# Shaping a minibinder around a methionine on a NimC/NimA protein

A methionine sat on a helix at the heart of this site, with acidic residues beside it and a lysine-bearing loop nearby. The target was a NimC/NimA family protein from Eubacteriales, possibly a single domain of it, and the binder was a 92-residue miniprotein. All structures and effects on binding here came from prediction, so they are presumably sensible estimates, but none was measured.

Target sequence: MEEVFQFLRENSTFYLATAEEDQPRVRPFGAVDLYEGKLYIQTGNTKQVFAQMLKNPNIEICASGKDGRWLRVAAKAVRDDRREGRQHMLDANPELKDMYSADDGICEVFYLKDAVGAFYTFGKNPETVRF

Starting binder: GRPPRSKRETDEEAARIARFLRFFLILVDDDDPAFAEGTPRYKKIARKIVRMVAEYARLNGIPPEAFGLDPNDEDFTPEELQVLVRRFLALR

Backbone model:
């Protein structure tokens, strides 16, 4: 899990796919956090991705690394409705504090459950981690 | 007296600005009505972007025109703001 967190943190932007019924949807994400032994992501509840993850929690993350590796993470997104989780995300990503607050009624965090991460290097078998 | 900024401090400041600008791009690329053009949230963020990039340019001796800043105009259209963000991320 920590290697996945570091990869996502160090590479700035990652792309998160959801299912809207049978239609895949994808958009950039930028914030990650480690909290209570779980990997967290952040969004706003006014976005389509929020509704999509609530309706179908199955997601996949894709990110490219600066070292030529890339990463996929397949997981279930689980909403954490506690103020403490939102605040911890904002404290870990302070650039977001001008856009969201823990009490604004818009900021939302999700943690990844049943996650399978795979690191890909050209010419090698992928390295798999589960969390 | 303020001490001269080191290359490390300048690079760290640029990285913080770049990270903020990338979060902004995520907001505007996602069809989010809470941050739509013309909302108070959008306007607050847009003004902060202009101020941060202008101050960075001033402190580092970079002409503001390199980022698409007009030193006589503090109001930016969404298109002008996007140019500023792209130039900062590409040049800095």
């Amino acid at each position: 899990m920590e290697e996945v967190f570091q990869f996502l943190r160090e590479n700035s932007t990652f792309y998160l796919a959801t299912a809207e019924e049978d239609q895949p949807r994808v958009r950039p994400f930028g914030a990650v956090d480690l909290y209570e032994g779980k990997l967290y992501i952040q969004t706003g509840n006014t976005k389509q991705v929020f509704a999509q993850m609530l309706k179908n929690p199955n997601i996949e993350i894709c990110a490219s690394g600066k070292d030529g590796r890339w990463l996929r993470v397949a997981a279930k997104a689980v909403r954490d409705d506690r103020r403490e989780g939102r605040q911890h995300m904002l404290d870990a990503n302070p650039e977001l504090k001008d856009m969201y607050s823990a009490d604004d009624g818009i900021c939302e965090v999700f943690y990844l459950k049943d996650a399978v991460g795979a690191f890909y290097t050209f010419g090698k078998n992928p390295e798999t981690v589960r969390f | 007296g303020r001490p001269p900024r080191s290359k490390r401090e300048t690079d760290e400041e640029a990285a913080r600005i770049a990270r903020f600008l990338r979060f902004f791009l995520i907001l505007v690329d996602d069809d989010d009505p809470a941050f739509a053009e013309g909302t108070p949230r959008y306007k607050k963020i847009a003004r902060k972007i202009v101020r941060m990039v202008a101050e960075y340019a001033r402190l580092n001796g970079i002409p503001p025109e390199a980022f698409g800043l007009d030193p006589n105009d503090e109001d930016f259209t969404p298109e002008e703001l996007q140019v500023l963000v792209r130039r900062f991320l590409a040049l800095r």

That methionine was target M99. At the start, the binder surrounded it with F20, F23 and L27 from its first helix, F35 from the following loop and I45 from its second helix. Each mutant was built on the best design so far, called the parent, and compared with it. Substitutions always refer to the binder.

## The first helix and the adjoining loop

F23->L + P78->A ranked better and became the parent. Binder F23 had lain against target G30, A31, E95, L96 and M99, and leucine kept G30, L96 and M99. New hydrogen bonds linked binder R19 to the target G30 backbone, and the binder L27 backbone to target K47. The smaller side chain perhaps let the helix settle closer, although P78->A, away from the interface, may have contributed.

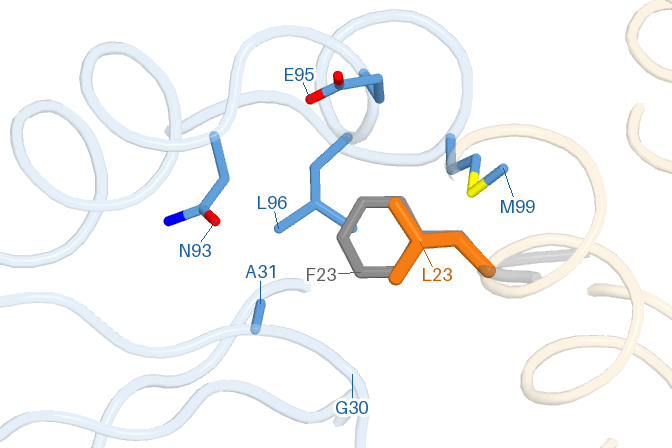
F23->L near target G30, L96 and M99, with the old side chain gray, the new one orange and target residues blue. Throughout, dashed lines are the polar contacts of just the one model drawn; the text goes by what most predictions agree on, which may be fewer bonds.

R19->T + P33->A + A34->E was predicted to be highly damaging. Binder R19 had hydrogen-bonded to target G30 and N93 and formed a salt bridge with E95. Threonine, short and uncharged, merely touched E95. In the loop, position 33 lost a faint contact with target T46, and position 34 moved from T46 to I106.

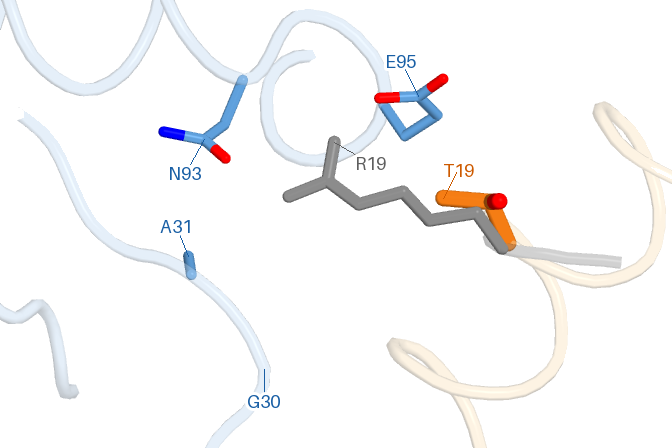
R19->T beside target G30, N93 and E95.

With D30->W + K48->R, computed binding went down sharply. Arginine preserved the salt bridge from binder position 48 to target D98. Tryptophan lost the aspartate's bridge to target K47 and found no lasting partner, making it the likelier culprit.

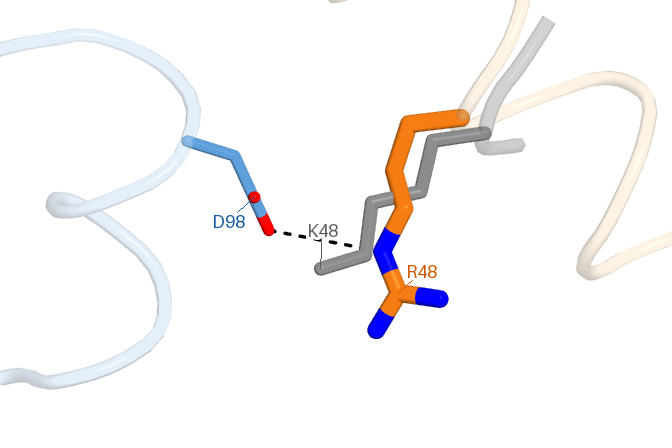
K48->R beside target D98.

## The helix face over the target's methionine

F20->L + L23->F + D31->G ranked far worse. Leucine at binder position 20 still met target E95 and D98 but no longer reached M99, and glycine gave up light contacts with target T46 and Q48. Phenylalanine at 23 touched more of the target, yet both hydrogen bonds gained in the first mutant disappeared. A broader footprint did not guarantee a better fit.

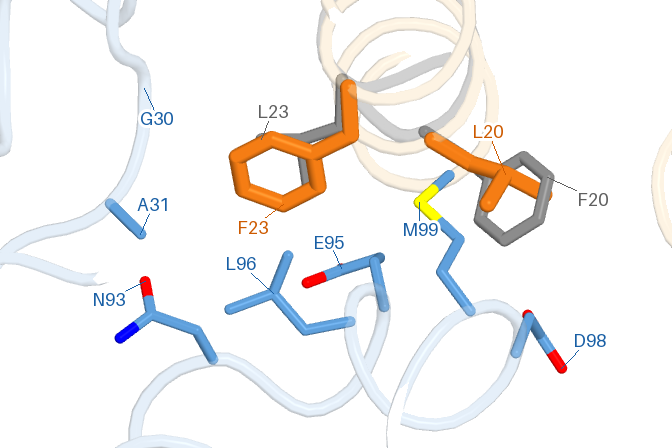
L23->F and F20->L near target G30, E95, D98 and M99.

R19->Y + F20->N was predicted to be very harmful. Tyrosine rested against target S12 in place of the arginine's polar network, while asparagine only grazed target E95. Binder L23 also lost target L96 and M99, suggesting that the helix needed these neighbours to stay seated.

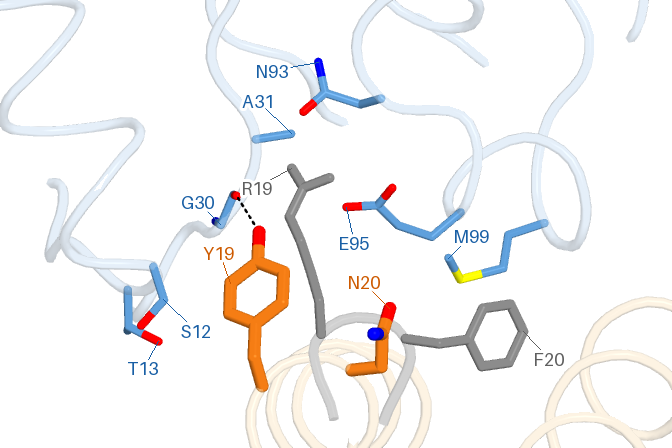
R19->Y and F20->N near target S12, N93, E95 and M99.

R19->V + F24->I + F35->N also ranked far below the parent. The mutant could not be placed reliably on the target, so its contacts could not be read. It had given up both the binder's R19 and the F35 ring that covered target M99 and Y100.

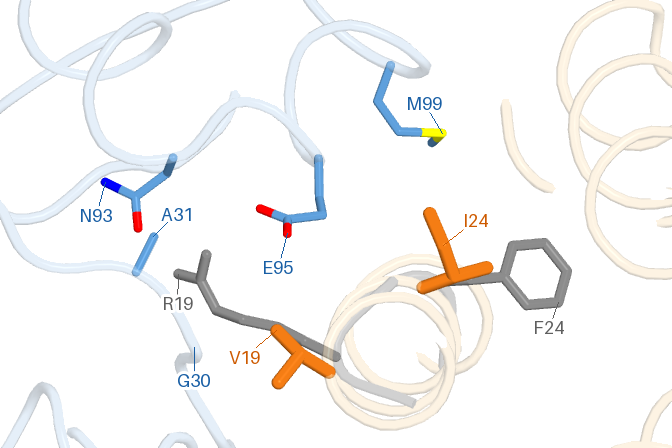
R19->V and F24->I with target G30, N93, E95 and M99.

Computed binding fell steeply for R19->L + F24->L + L27->I. Isoleucine kept the contacts of binder L27, and L24 sat more firmly against target M99. Leucine at 19, however, could offer neither charge nor side-chain hydrogen bonds and just brushed target S12 and E95. Binder L23 again lost target L96 and M99.

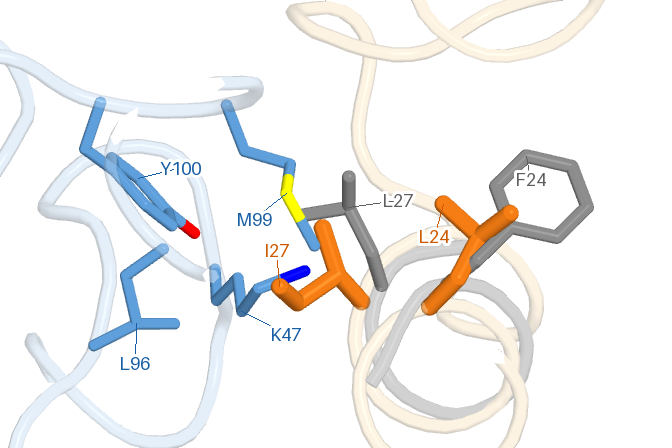
L27->I and F24->L near target K47, M99 and Y100.

## The helix end, the loop and the second helix

D11->R + L27->A + R92->Q was predicted to be advantageous, and all three substitutions were carried forward. Alanine surrendered the leucine's contacts with target M99 and Y100 but kept its backbone hydrogen bond to target K47. The backbones of binder I26 and D29 now bonded to K47 too, and binder D30 bonded to the target Q48 backbone.

A small residue plausibly let the helix end close around the lysine, whose positive charge suits the carbonyls exposed there. Positions 11 and 92 lay off the interface, but their share was not tested separately.

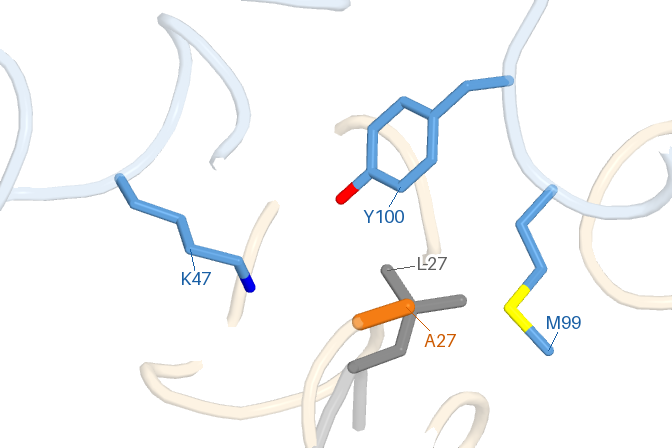
L27->A near target K47, M99 and Y100.

V28->I + D30->M + F35->L ranked far worse than this new parent. Methionine lost the aspartate's hydrogen bonds to target Q48, leucine fell short of target M99 and Y100, and I28 lost a light touch on target K47. The backbones of binder A27 and D29 also let go of K47, as though the whole loop had shifted.

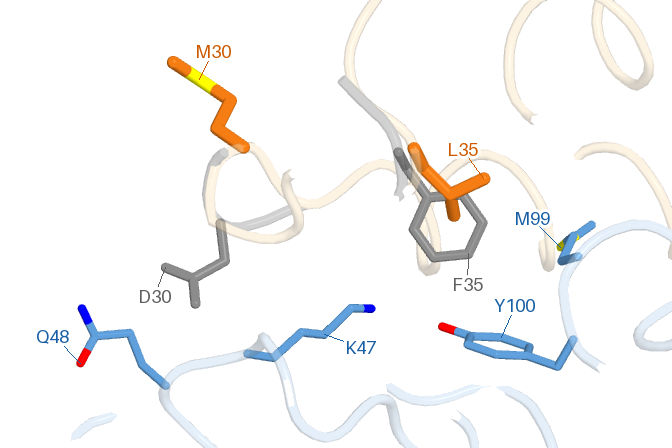
D30->M and F35->L near target K47, Q48, M99 and Y100.

I45->V + M52->Y + P63->D ranked worse. Valine still met target M99, tyrosine only skimmed target D98, and position 63 remained outside the interface. The contacts did not explain the decline.

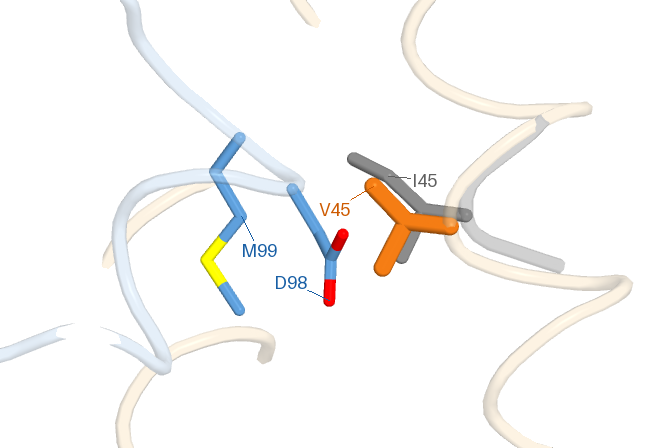
I45->V beside target D98 and M99.

L23->F + I26->A + D30->E was predicted to be severely damaging. Phenylalanine added target A31, but alanine lost the isoleucine's hold on the target strand at P28 and F29. Glutamate traded target Q48 for salt bridges with target R27 and K47, while the backbone bonds to K47 vanished. Keeping a negative charge at 30 did not preserve the loop's arrangement in this combination.

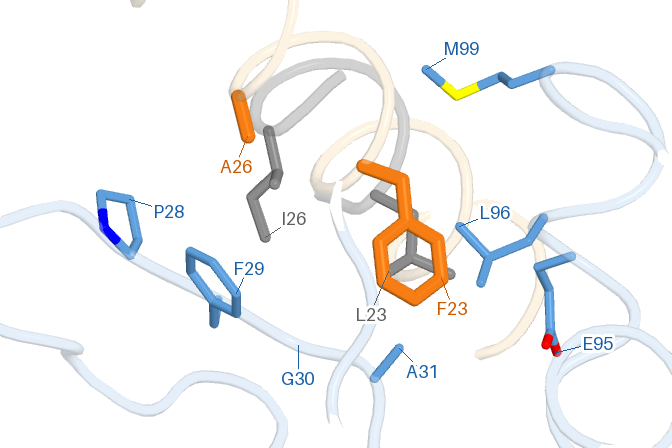
L23->F and I26->A near target P28, F29, A31 and M99.

For I26->V + D29->N + D30->Y, computed binding went down. Valine retained target P28 and F29, but binder positions 26 and 29 lost their backbone bonds to target K47, and tyrosine did not engage target Q48. Removing neighbouring negative charges may have made the loop less suited to the lysine.

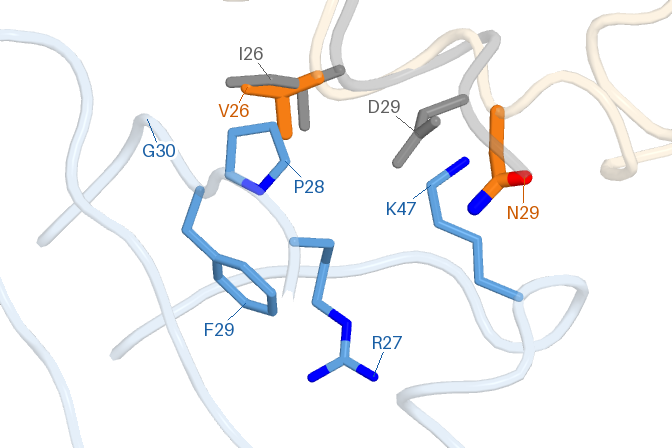
I26->V and D29->N near target P28, F29 and K47.

A27->P + F76->I ranked far worse. Proline only grazed target K47 and Y100, and the backbone bonds from binder positions 26, 27 and 29 to K47 were lost. Its rigid ring probably distorted the last turn of the helix. Position 76 stayed clear of the target.

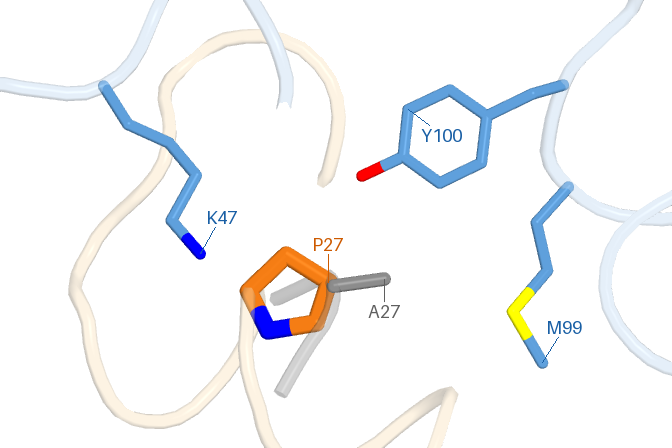
A27->P near target K47, M99 and Y100.

## The rim of the hydrophobic patch

D30->S + F35->I + R41->V was predicted to be strongly harmful. Binder R41 had hydrogen-bonded to the target M99 backbone and paired with target D104, neither of which a valine side chain could do. Isoleucine made only faint contact with M99 and missed Y100, and serine lost target Q48. Any of these losses could have mattered.

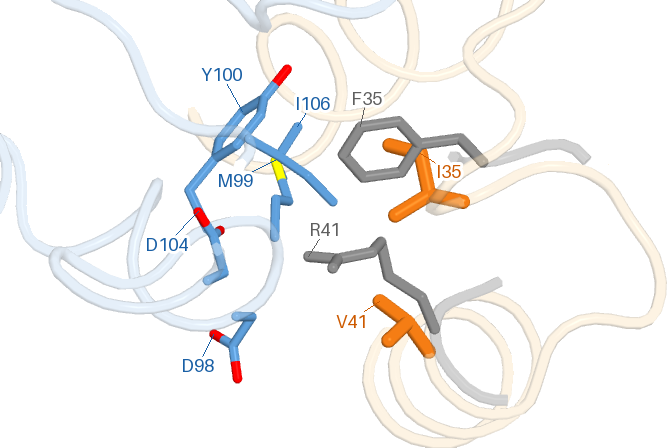
R41->V and F35->I near target M99, Y100 and D104.

A large drop in computed binding followed R19->M + L23->F + I26->T. Methionine had much of the arginine's length but none of its charge, and it just brushed target G30. Phenylalanine kept only G30, while threonine scarcely reached target P28. The first helix appeared to have lost its grip along much of the site.

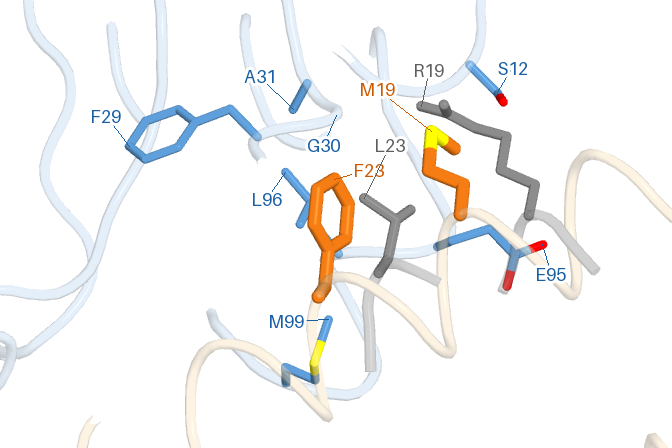
L23->F and R19->M near target G30, E95, L96 and M99.

F20->R + F24->T + K48->Y ranked well below the parent, by a large margin. Arginine formed a salt bridge with target D98 as tyrosine gave up the lysine's bridge to it, and position 24 stayed marginal. Binder positions 20 and 23 both lost target M99, so the relocated charge apparently did not make up for the missing hydrophobic cover.

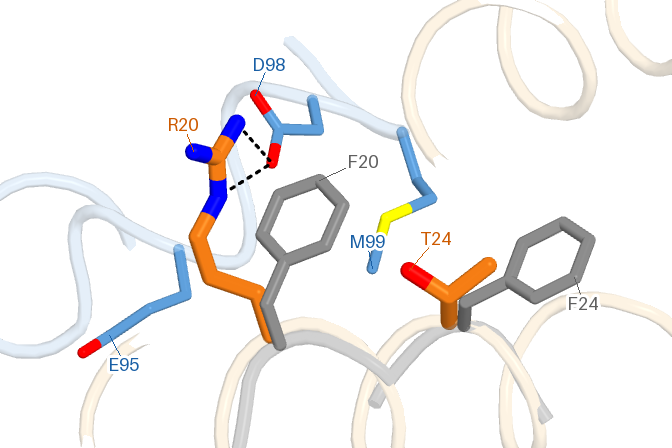
F20->R and F24->T near target E95, D98 and M99.

I26->V + F35->Y + R41->H was predicted to be very damaging. Valine kept the isoleucine's contacts, and tyrosine kept target M99 and Y100 while adding a hydrogen bond to the M99 backbone. Histidine, shorter than arginine and mostly neutral, lost both that backbone and target D104. This pointed to binder R41, though it was never changed alone.

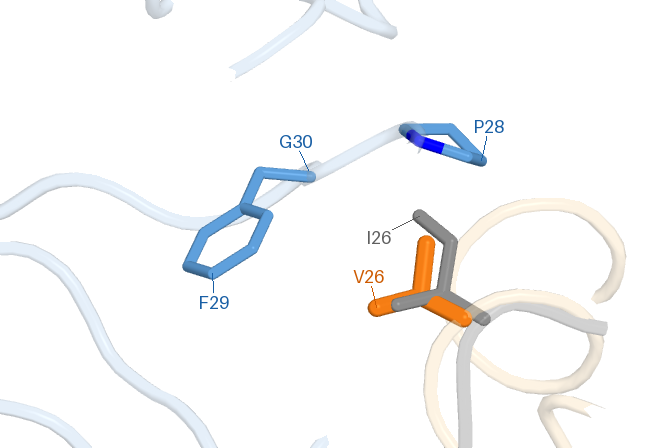
I26->V beside target P28, F29 and G30.

## The acidic loop facing the target's lysine

L23->F + D29->N + D32->N ranked far worse. Binder N32 still hydrogen-bonded to target T46 but could not form the salt bridge with K47, and N29 lost its backbone bond to that lysine. Phenylalanine spread onto target A31 and N93, while binder R19 again lost target G30. Both lost charge and added bulk were plausible causes.

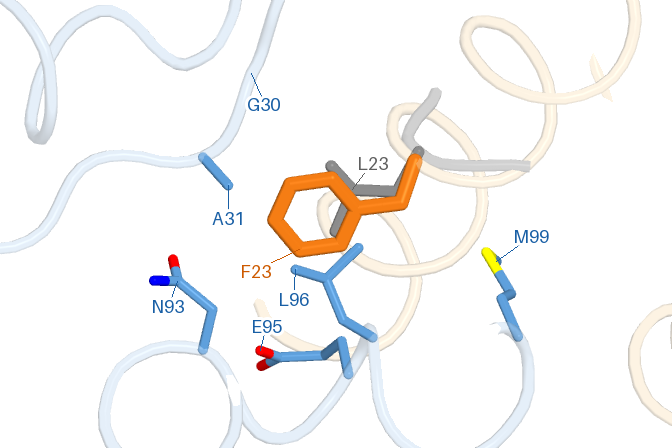
L23->F near target G30, A31, N93 and M99.

Computed binding went down heavily with D30->S + D32->P. Serine left target Q48 and only skimmed T46 and K47, while proline lost all of the aspartate's contacts with those two. Binder P33 and A34 also came away from T46, suggesting that the aspartates had held this stretch in place.

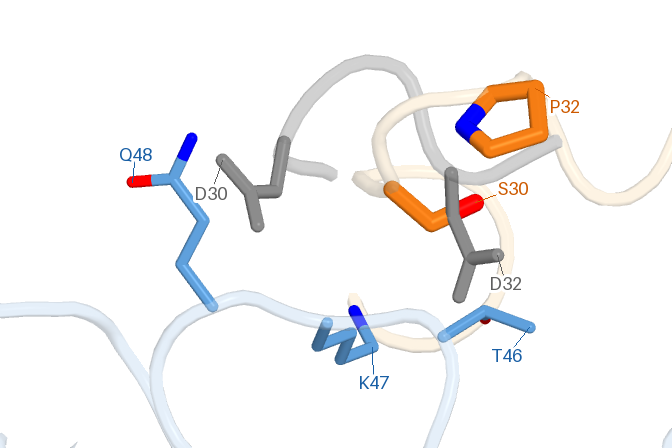
D30->S and D32->P near target T46, K47 and Q48.

## The interface as a whole

The best design carried D11->R + F23->L + L27->A + P78->A + R92->Q. It ranked far better than the start, and its interface was predicted with confidence.

Final binder: GRPPRSKRETREEAARIARFLRLFLIAVDDDDPAFAEGTPRYKKIARKIVRMVAEYARLNGIPPEAFGLDPNDEDFTAEELQVLVRRFLALQ

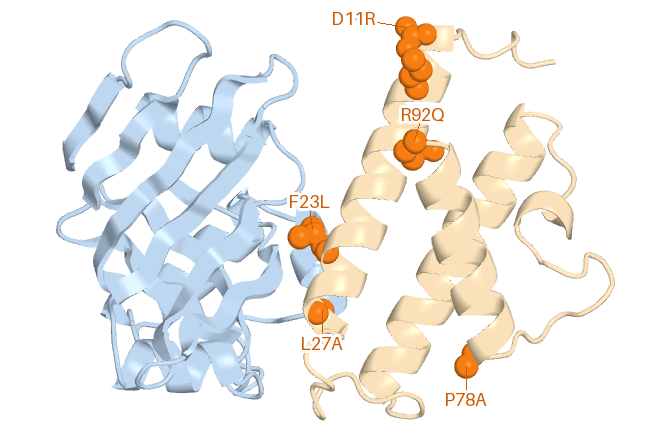
The final complex, with the target pale blue, the binder pale orange and the side chains that differ from the start as orange spheres.

Because every mutant combined substitutions, the preferences at single positions remained inferences. The predictions favored hydrophobic cover for target M99 from binder F20, L23, F35 and I45, with aromatic rings at 20 and 35, and a branched hydrophobic residue at 26 against target P28 and F29. Around this patch they favored long, positive side chains: binder R19 for target G30, N93 and E95, binder R41 for the M99 backbone and D104, and binder K48 for target D98. Facing target T46, K47 and Q48, they favored a small A27 at the helix end, followed by aspartates at 29, 30 and 32.

They argued against phenylalanine at binder position 23, proline at 27 or 32, neutral replacements for R19 or R41, and stripping the loop of its aspartates. Above all, they favored side chains that left the hydrogen bonds to the target's G30 and K47 intact, even at the cost of some hydrophobic contact.